# An antibody Fv against an archaeal DUF5678 protein

The target is a DUF5678 domain-containing protein from Archaea.

Target sequence: MGLTIEKSFQYFLDNNFDNYKEGEWIAIYEKNVIAHGLTLKKVLEKVKNEGKPLSKVLISKVKKTASYL

Starting Fv: VH: QVQLVQSGAEVKKPGSSVKVSCKASGYSSRYYYISWVRQAPGQGLEYLGYIDPSNGKTNYNDKFKGRVTITADKSTSTAYMELSSLRSEDTAVYYCARTFDLLFFRHFDVWGQGTMVTVSS VL: DVVMTQSPLSLPVTLGQPASISCRSSQSLLFGDEVSLLYWFQQRPGQSPRRLIYKASNRFSGVPDRFSGSGSGTDFTLKISRVEAEDVGVYYCMQALEFPYTFGQGTKLEIK

Folding the sequences together gives this model.
Amino acid sequence: MGLTIEKSFQYFLDNNFDNYKEGEWIAIYEKNVIAHGLTLKKVLEKVKNEGKPLSKVLISKVKKTASYL
Amino acid sequence: QVQLVQSGAEVKKPGSSVKVSCKASGYSSRYYYISWVRQAPGQGLEYLGYIDPSNGKTNYNDKFKGRVTITADKSTSTAYMELSSLRSEDTAVYYCARTFDLLFFRHFDVWGQGTMVTVSS
Amino acid sequence: DVVMTQSPLSLPVTLGQPASISCRSSQSLLFGDEVSLLYWFQQRPGQSPRRLIYKASNRFSGVPDRFSGSGSGTDFTLKISRVEAEDVGVYYCMQALEFPYTFGQGTKLEIK
């Protein structure tokens, strides 16, 4: 069984992304950030140019404030 | 271990308001939201809205806009949903749920136990 | 709002037999022409809902492999290859393309 999206989700939770701007979009494939940018459209274009299937990619906006509930 | 514990059942009269609490414990993340969903007896699920606890921003289902208010108190790890101008059709079990609204991996990973709100004259 | 329509609404099944539940959306759920943002949930009697399937066809961790999802765009199916007693409950599809995220009416699965 290949790497599940849940393992990439755990990578997302276990790392900070403070080297990106607050609210910047990032795309995670397996255990790497493969694209980032100021708009979702740009990030989606970059993911497609990388040849990665969107079904295996996590995309989120970066949050730097650790204001947990 | 993540848990969401909701306040107890309520019986309300039409025209009044109800405020349901949802206390979170266990692991936390800056990337999760608290969502509120209701289920009338014998009926399906209906999304009310959500809050991003990191910044207090909310999004409400337009069906309930003007009557629903969702808030969060970080100091007590508690989210609240208040529904005003209650009607008999608001009788339902109200659930809070922790959600990660990631593109391509949206899911409700933990649900509260539900709070029965009965609106009767 | 995107309207989600399930069929059947009531599904009596003989233990050990397959079950199939249909879900149709009022508009395409495709994002980026590749990914259908369609989810399935199970609600056992007296319990909170639990997640089953994300993105039309992917099982969440801990969901038995007898559950499978298929479909794309507007038409989706949840299948249970061999129904077990613990599968009794109500099954909901949900679209996650446009807020408010909306659910189908639910399909009540019962053992006959």

Every structure and binding outcome here comes from prediction, and none has been measured.

## The heavy-chain loops and their surroundings

Round 1 combines VH S28->D, VL Y54->D and VL S61->T, numbering sequentially along each chain. If tested, this variant should come out level with the starting design, which remains the parent. VH D28 rests against target Y68 as the serine did, and VL T61 still hydrogen-bonds to target E6. The short, charged VL D54 all but loses the tyrosine's contact with target I5, without an evident net cost.

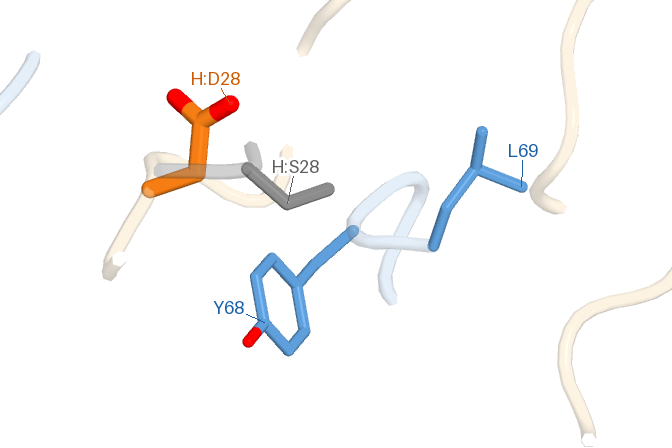
VH S28->D beside target Y68 and L69, with the old side chain gray, the new one orange and target residues blue. These views use one predicted model apiece and draw its polar contacts as dashes; some don't hold up in repeat predictions, and the text doesn't count them.

Round 2 makes VH Y32->L, VH L103->W and VH R106->A. This form is predicted to perform better than the parent and replaces it. VH W103 keeps the main-chain hydrogen bond to target I59 and trades packing against target L40 for W25, where a broad aromatic ring plausibly fits well. VH L32 lets go of target L69, and VH 106 has no lasting contact in either form. The tryptophan is the tempting explanation, but the changes arrive together.

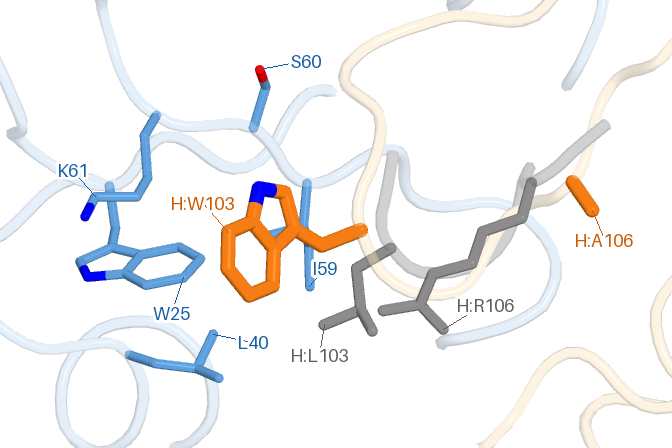
VH L103->W and VH R106->A, with target W25, L40 and I59 to K61.

Round 3 brings VH W103->L, VH F105->G and VH H107->L, and the Fv is expected to bind worse. All three positions disengage: VH 103 from target W25 and I59, VH 105 from target I5 and L58, and VH 107 from target F9. Removing these rings probably leaves CDR-H3 too little bulk to cover this hydrophobic surface.

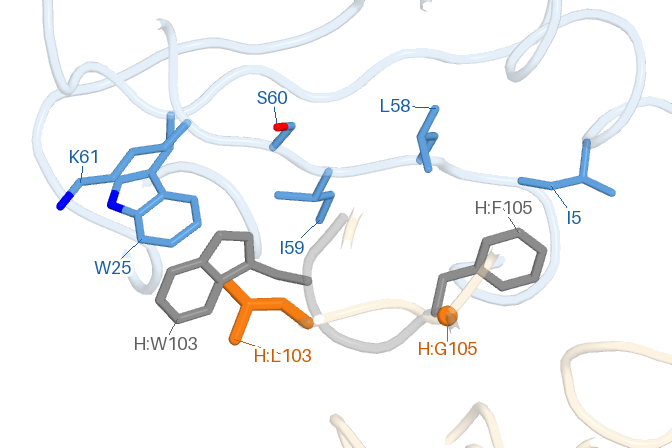
VH W103->L and VH F105->G, with target I5, W25, L58 and I59.

Round 4 tries VH D52->L, VH S54->G and VH L102->I, which should come out behind the parent. VH I102 keeps the leucine's partners, target F9, F12 and L58, and VH G54 gains a backbone hydrogen bond to target S67. VH L52 still touches target K63 but cannot form the aspartate's salt bridge, making that lost charge pair the likeliest cause.

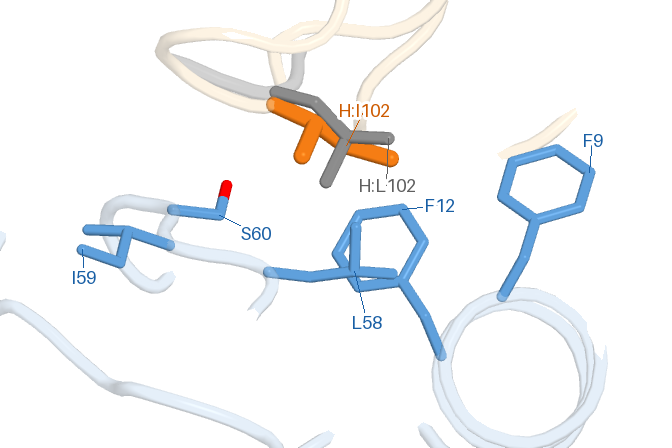
VH L102->I among target F9, F12 and L58.

In round 5, the form carrying VH R30->K, VH L102->H and VL F31->Y is predicted to perform worse than the parent. VH K30 keeps the positive charge, yet loses the arginine's salt bridge to target D18 and its contact with target N16. The more polar VH H102 leaves target F9, F12 and L58 for S60. Either loss could matter, whereas VL Y31 simply preserves the contact with target L44.

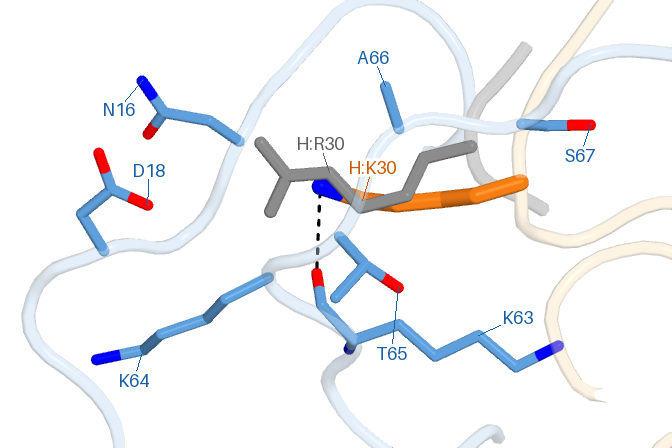
VH R30->K near target N16, D18, K63 and K64.

If VH F100->V and VH D101->L are made, as in round 6, the modelled binding is weaker. Although smaller, VH V100 still reaches target F9, F12 and L13. VH L101 gives up both the backbone hydrogen bond to target S60 and the salt bridge to target K63, suggesting that a hydrocarbon side chain is a poor match for this polar spot.

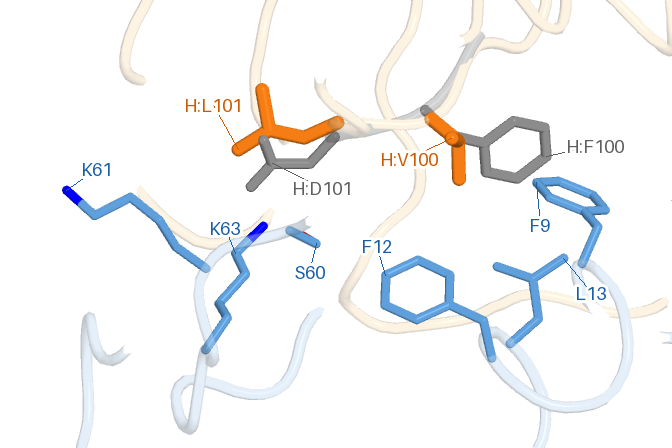
VH F100->V and VH D101->L, with target F9, F12, L13, S60 and K63.

## CDR-L1 and the neighboring tip of CDR-H3

Round 7 pairs VL G32->D with VL F99->L. If tested, the pair should come out ahead of the parent, and both are carried forward. Where glycine only grazed target L54, VL D32 sits against it and forms a salt bridge with target K48. VL 99 has no stable target contact before or after, though an indirect effect is possible, so the salt bridge cannot claim the gain on its own.

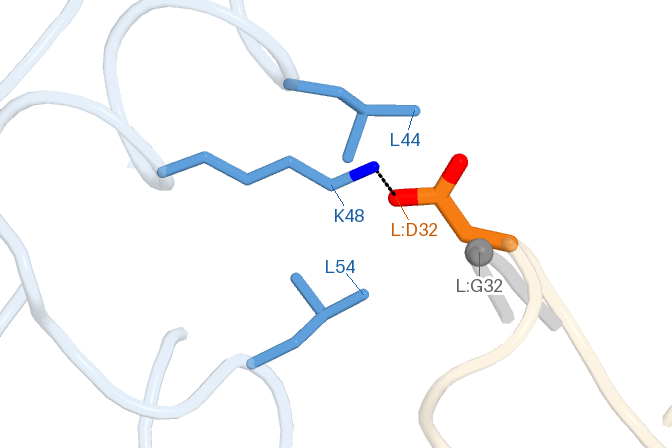
VL G32->D beside target L44, K48 and L54.

In round 8, the VL D33->N form is predicted to perform on a par with the parent, which stays. Neither side chain holds on to the target, so the charge here appears dispensable.

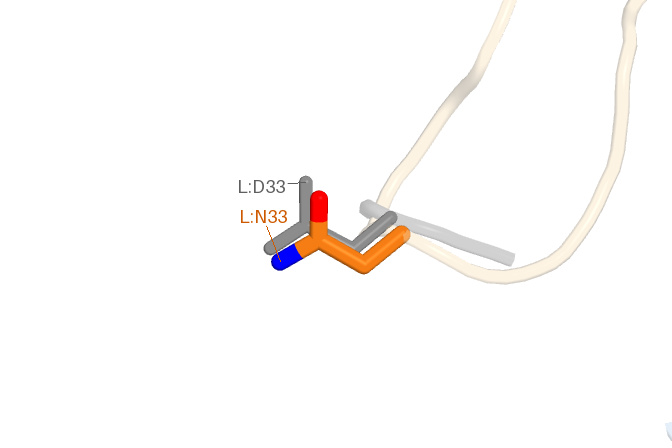
VL D33->N, with no target residue near enough to draw.

Round 9 makes two reversions, VH W103->L and VL D32->G, and the Fv is expected to bind worse. VH L103 retains its main-chain bond to target I59 but returns to target L40, leaving W25, S60 and K61. VL G32 loses target K48 and L54. This round alone cannot divide the cost between them.

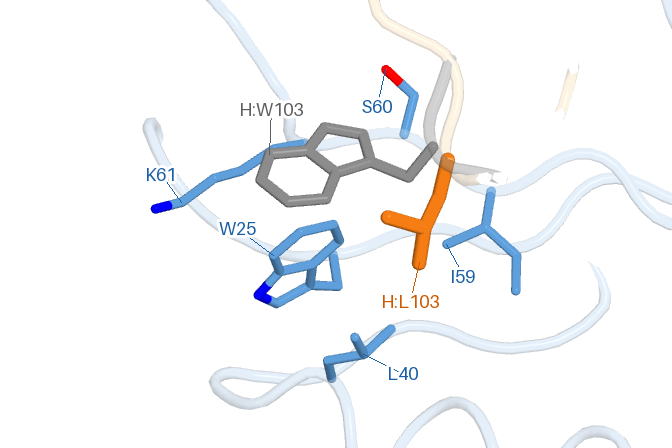
VH W103->L among target W25, L40 and I59 to K61.

## The target strand around S60 and the helix around E6

Round 10 combines VH Y27->D, VH R98->M and VH D101->N, and should come out far behind the parent. VH D27 loses the tyrosine's packing and hydrogen bond at target L13, and VH M98 loses a glancing contact with target F9. VH N101 merely brushes target I59 and S60, without the aspartate's bonds to target S60 and K63. Loosening the helix and strand contacts together may explain so large a drop.

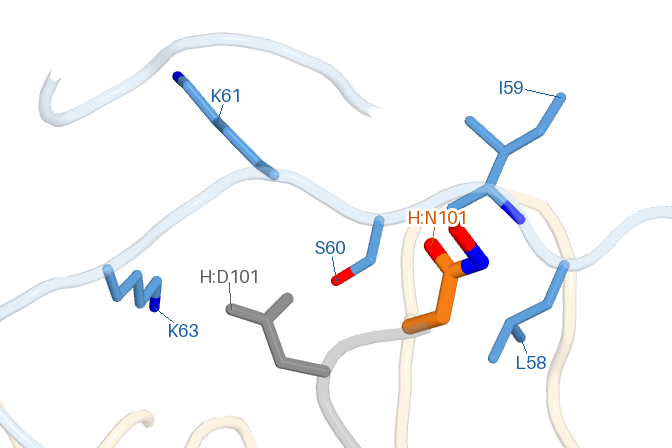
VH D101->N alongside target L58 to K61 and K63.

Round 11 changes only VL S61->V. Its predicted performance matches the parent's, and serine is retained. Valine lies against target E6 but has no hydroxyl to bond with it, so that hydrogen bond seems to contribute little.

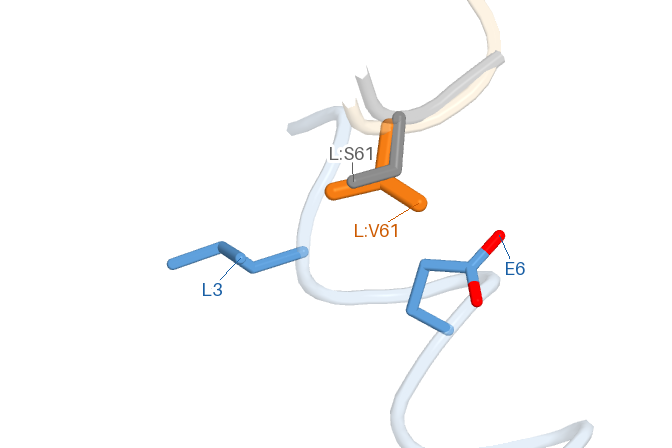
VL S61->V near target L3 and E6.

If VH D101->Q is made, as in round 12, the Fv is predicted to bind better, and this becomes the parent. Glutamine keeps the backbone bond to target S60 and replaces the salt bridge with hydrogen bonds to target S60, K63 and the main chain of K61. VH S54 also picks up a bond to target K63. Here the credit belongs to a single change. Its longer reach probably lets the amide find partners that the shorter asparagine missed in round 10.

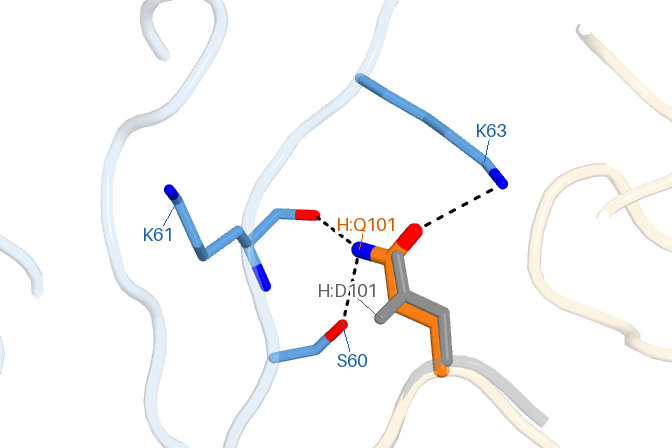
VH D101->Q with target S60, K61 and K63.

Round 13 takes VL D32->G by itself, and it should come out level with the parent, so the aspartate stays. The salt bridge to target K48 disappears and contact with target L54 becomes marginal, apparently without cost. In this parent, at least, the bridge is optional, which points toward the VH tryptophan as the main loss in round 9.

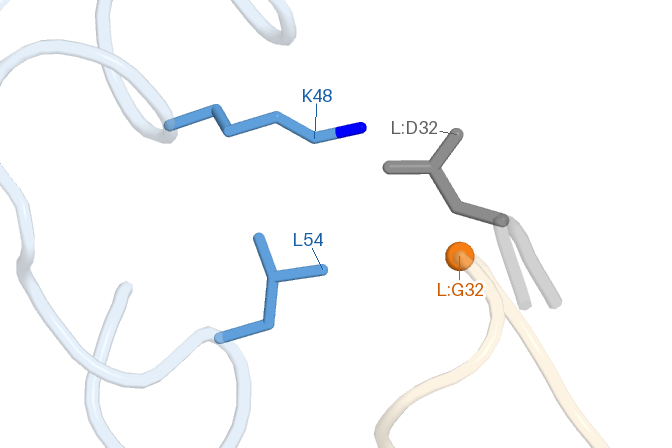
VL D32->G beside target K48 and L54.

In round 14, the form with VH Q101->T and VH W103->L is predicted to perform worse than the parent. The short VH T101 bonds to target S60 but no longer to K61 or K63. VH L103 touches target W25 and L40 and keeps its main-chain bond, yet stops packing along target I59 to K61. Both changes thin the contact with the strand, and either may contribute.

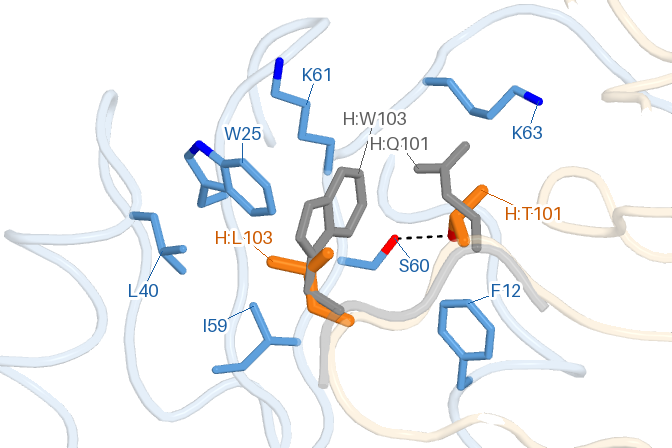
VH W103->L and VH Q101->T, with target W25, L40, I59 to K61 and K63.

Round 15 makes VH W103->L and VL L99->F, and weaker binding is expected. VL 99 stays out of contact, while VH L103 exchanges target W25, S60 and K61 for L40. Nearby, VH Q101 loses its bond to target K63, and VH F104 comes off target L40. Every return to leucine at VH 103 has fared worse, a consistent case for tryptophan, though always with other changes present.

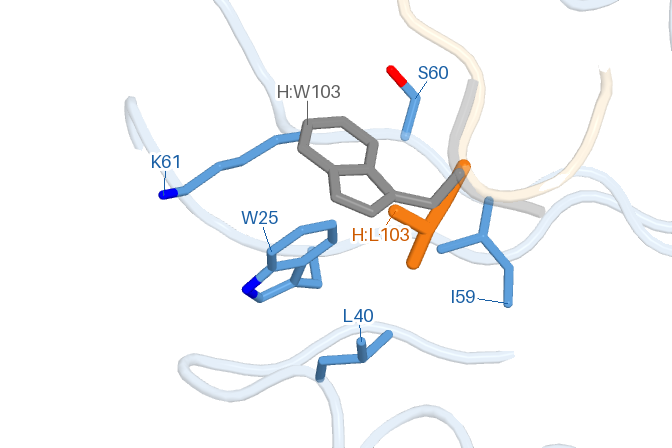
VH W103->L with target W25, L40, I59, S60 and K61.

## Aromatic side chains and the interface rim

Round 16 tries VH N55->S, VH F104->Y and VL S61->T. The set should come out level with the parent and is not kept. VH 55 has no lasting contact either way, VH Y104 holds target L40 while releasing I59, and VL T61 reproduces the serine's contacts with target E6. These conservative changes appear to be tolerated.

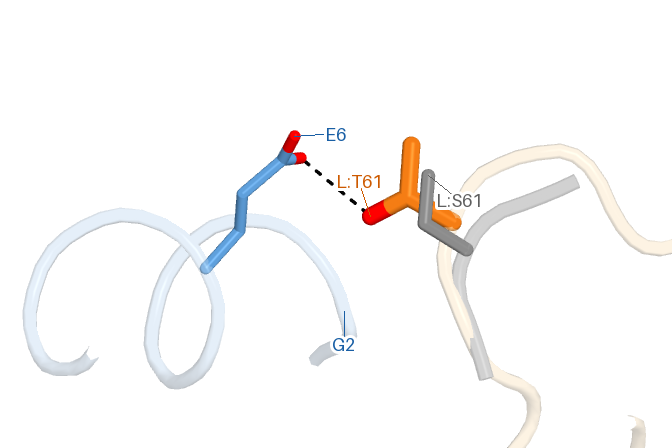
VL S61->T near target G2 and E6.

In round 17, the form with VH Y27->F, VH Y31->F and VL S61->F is predicted to perform far worse than the parent. VH F27 leaves target L13. VH F31 keeps most of its packing but loses the hydrogen bonds to the main chain of target N16 and K63, and a bond from VH Q101 to target S60 also goes. VL F61 lies against target L3 and E6 without a hydrogen bond. Since valine shed that bond harmlessly, the missing tyrosine hydroxyls are the stronger suspects, although the added bulk at VL 61 cannot be excluded.

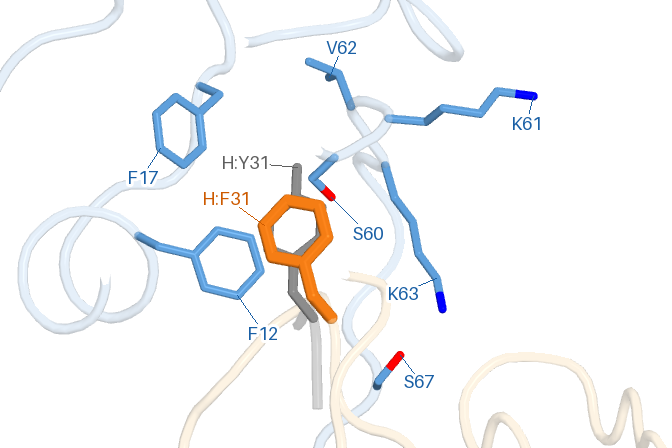
VH Y31->F among target F12, F17, V62 and K63.

## The interface as a whole

The best design is the one from round 12, predicted to be far better than the start. It carries VH Y32->L, VH D101->Q, VH L103->W, VH R106->A, VL G32->D and VL F99->L.

Final Fv: VH: QVQLVQSGAEVKKPGSSVKVSCKASGYSSRYLYISWVRQAPGQGLEYLGYIDPSNGKTNYNDKFKGRVTITADKSTSTAYMELSSLRSEDTAVYYCARTFQLWFFAHFDVWGQGTMVTVSS VL: DVVMTQSPLSLPVTLGQPASISCRSSQSLLFDDEVSLLYWFQQRPGQSPRRLIYKASNRFSGVPDRFSGSGSGTDFTLKISRVEAEDVGVYYCMQALELPYTFGQGTKLEIK

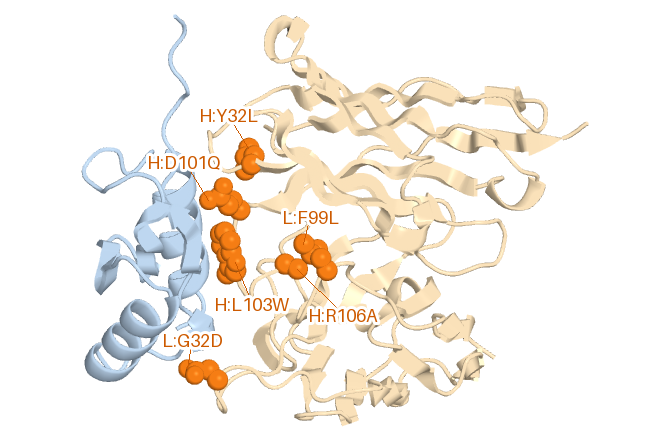
The final complex, with the target pale blue, the Fv pale orange and side chains that differ from the start as orange spheres.

The predictions favor a CDR-H3 that follows the target's strand around I59 to K61 while covering the hydrophobic surface beside it. The clearest preference is for a long, neutral hydrogen-bonding side chain, glutamine, at VH 101. Less directly, they favor tryptophan at VH 103 against target W25, and nonpolar bulk at VH 100, 102 and 105 over target I5, F9, F12, L13 and L58.

Around that core, the combined changes suggest keeping tyrosines at VH 27 and 31, arginine at VH 30 for target D18, and aspartate at VH 52 for target K63. The light-chain rim is more forgiving, with single changes tolerated at VL 32, 33 and 61. The predictions argue against stripping the rings from CDR-H3, putting a short or greasy side chain in place of VH Q101, and giving up polar contacts around target K63, even through changes that look conservative.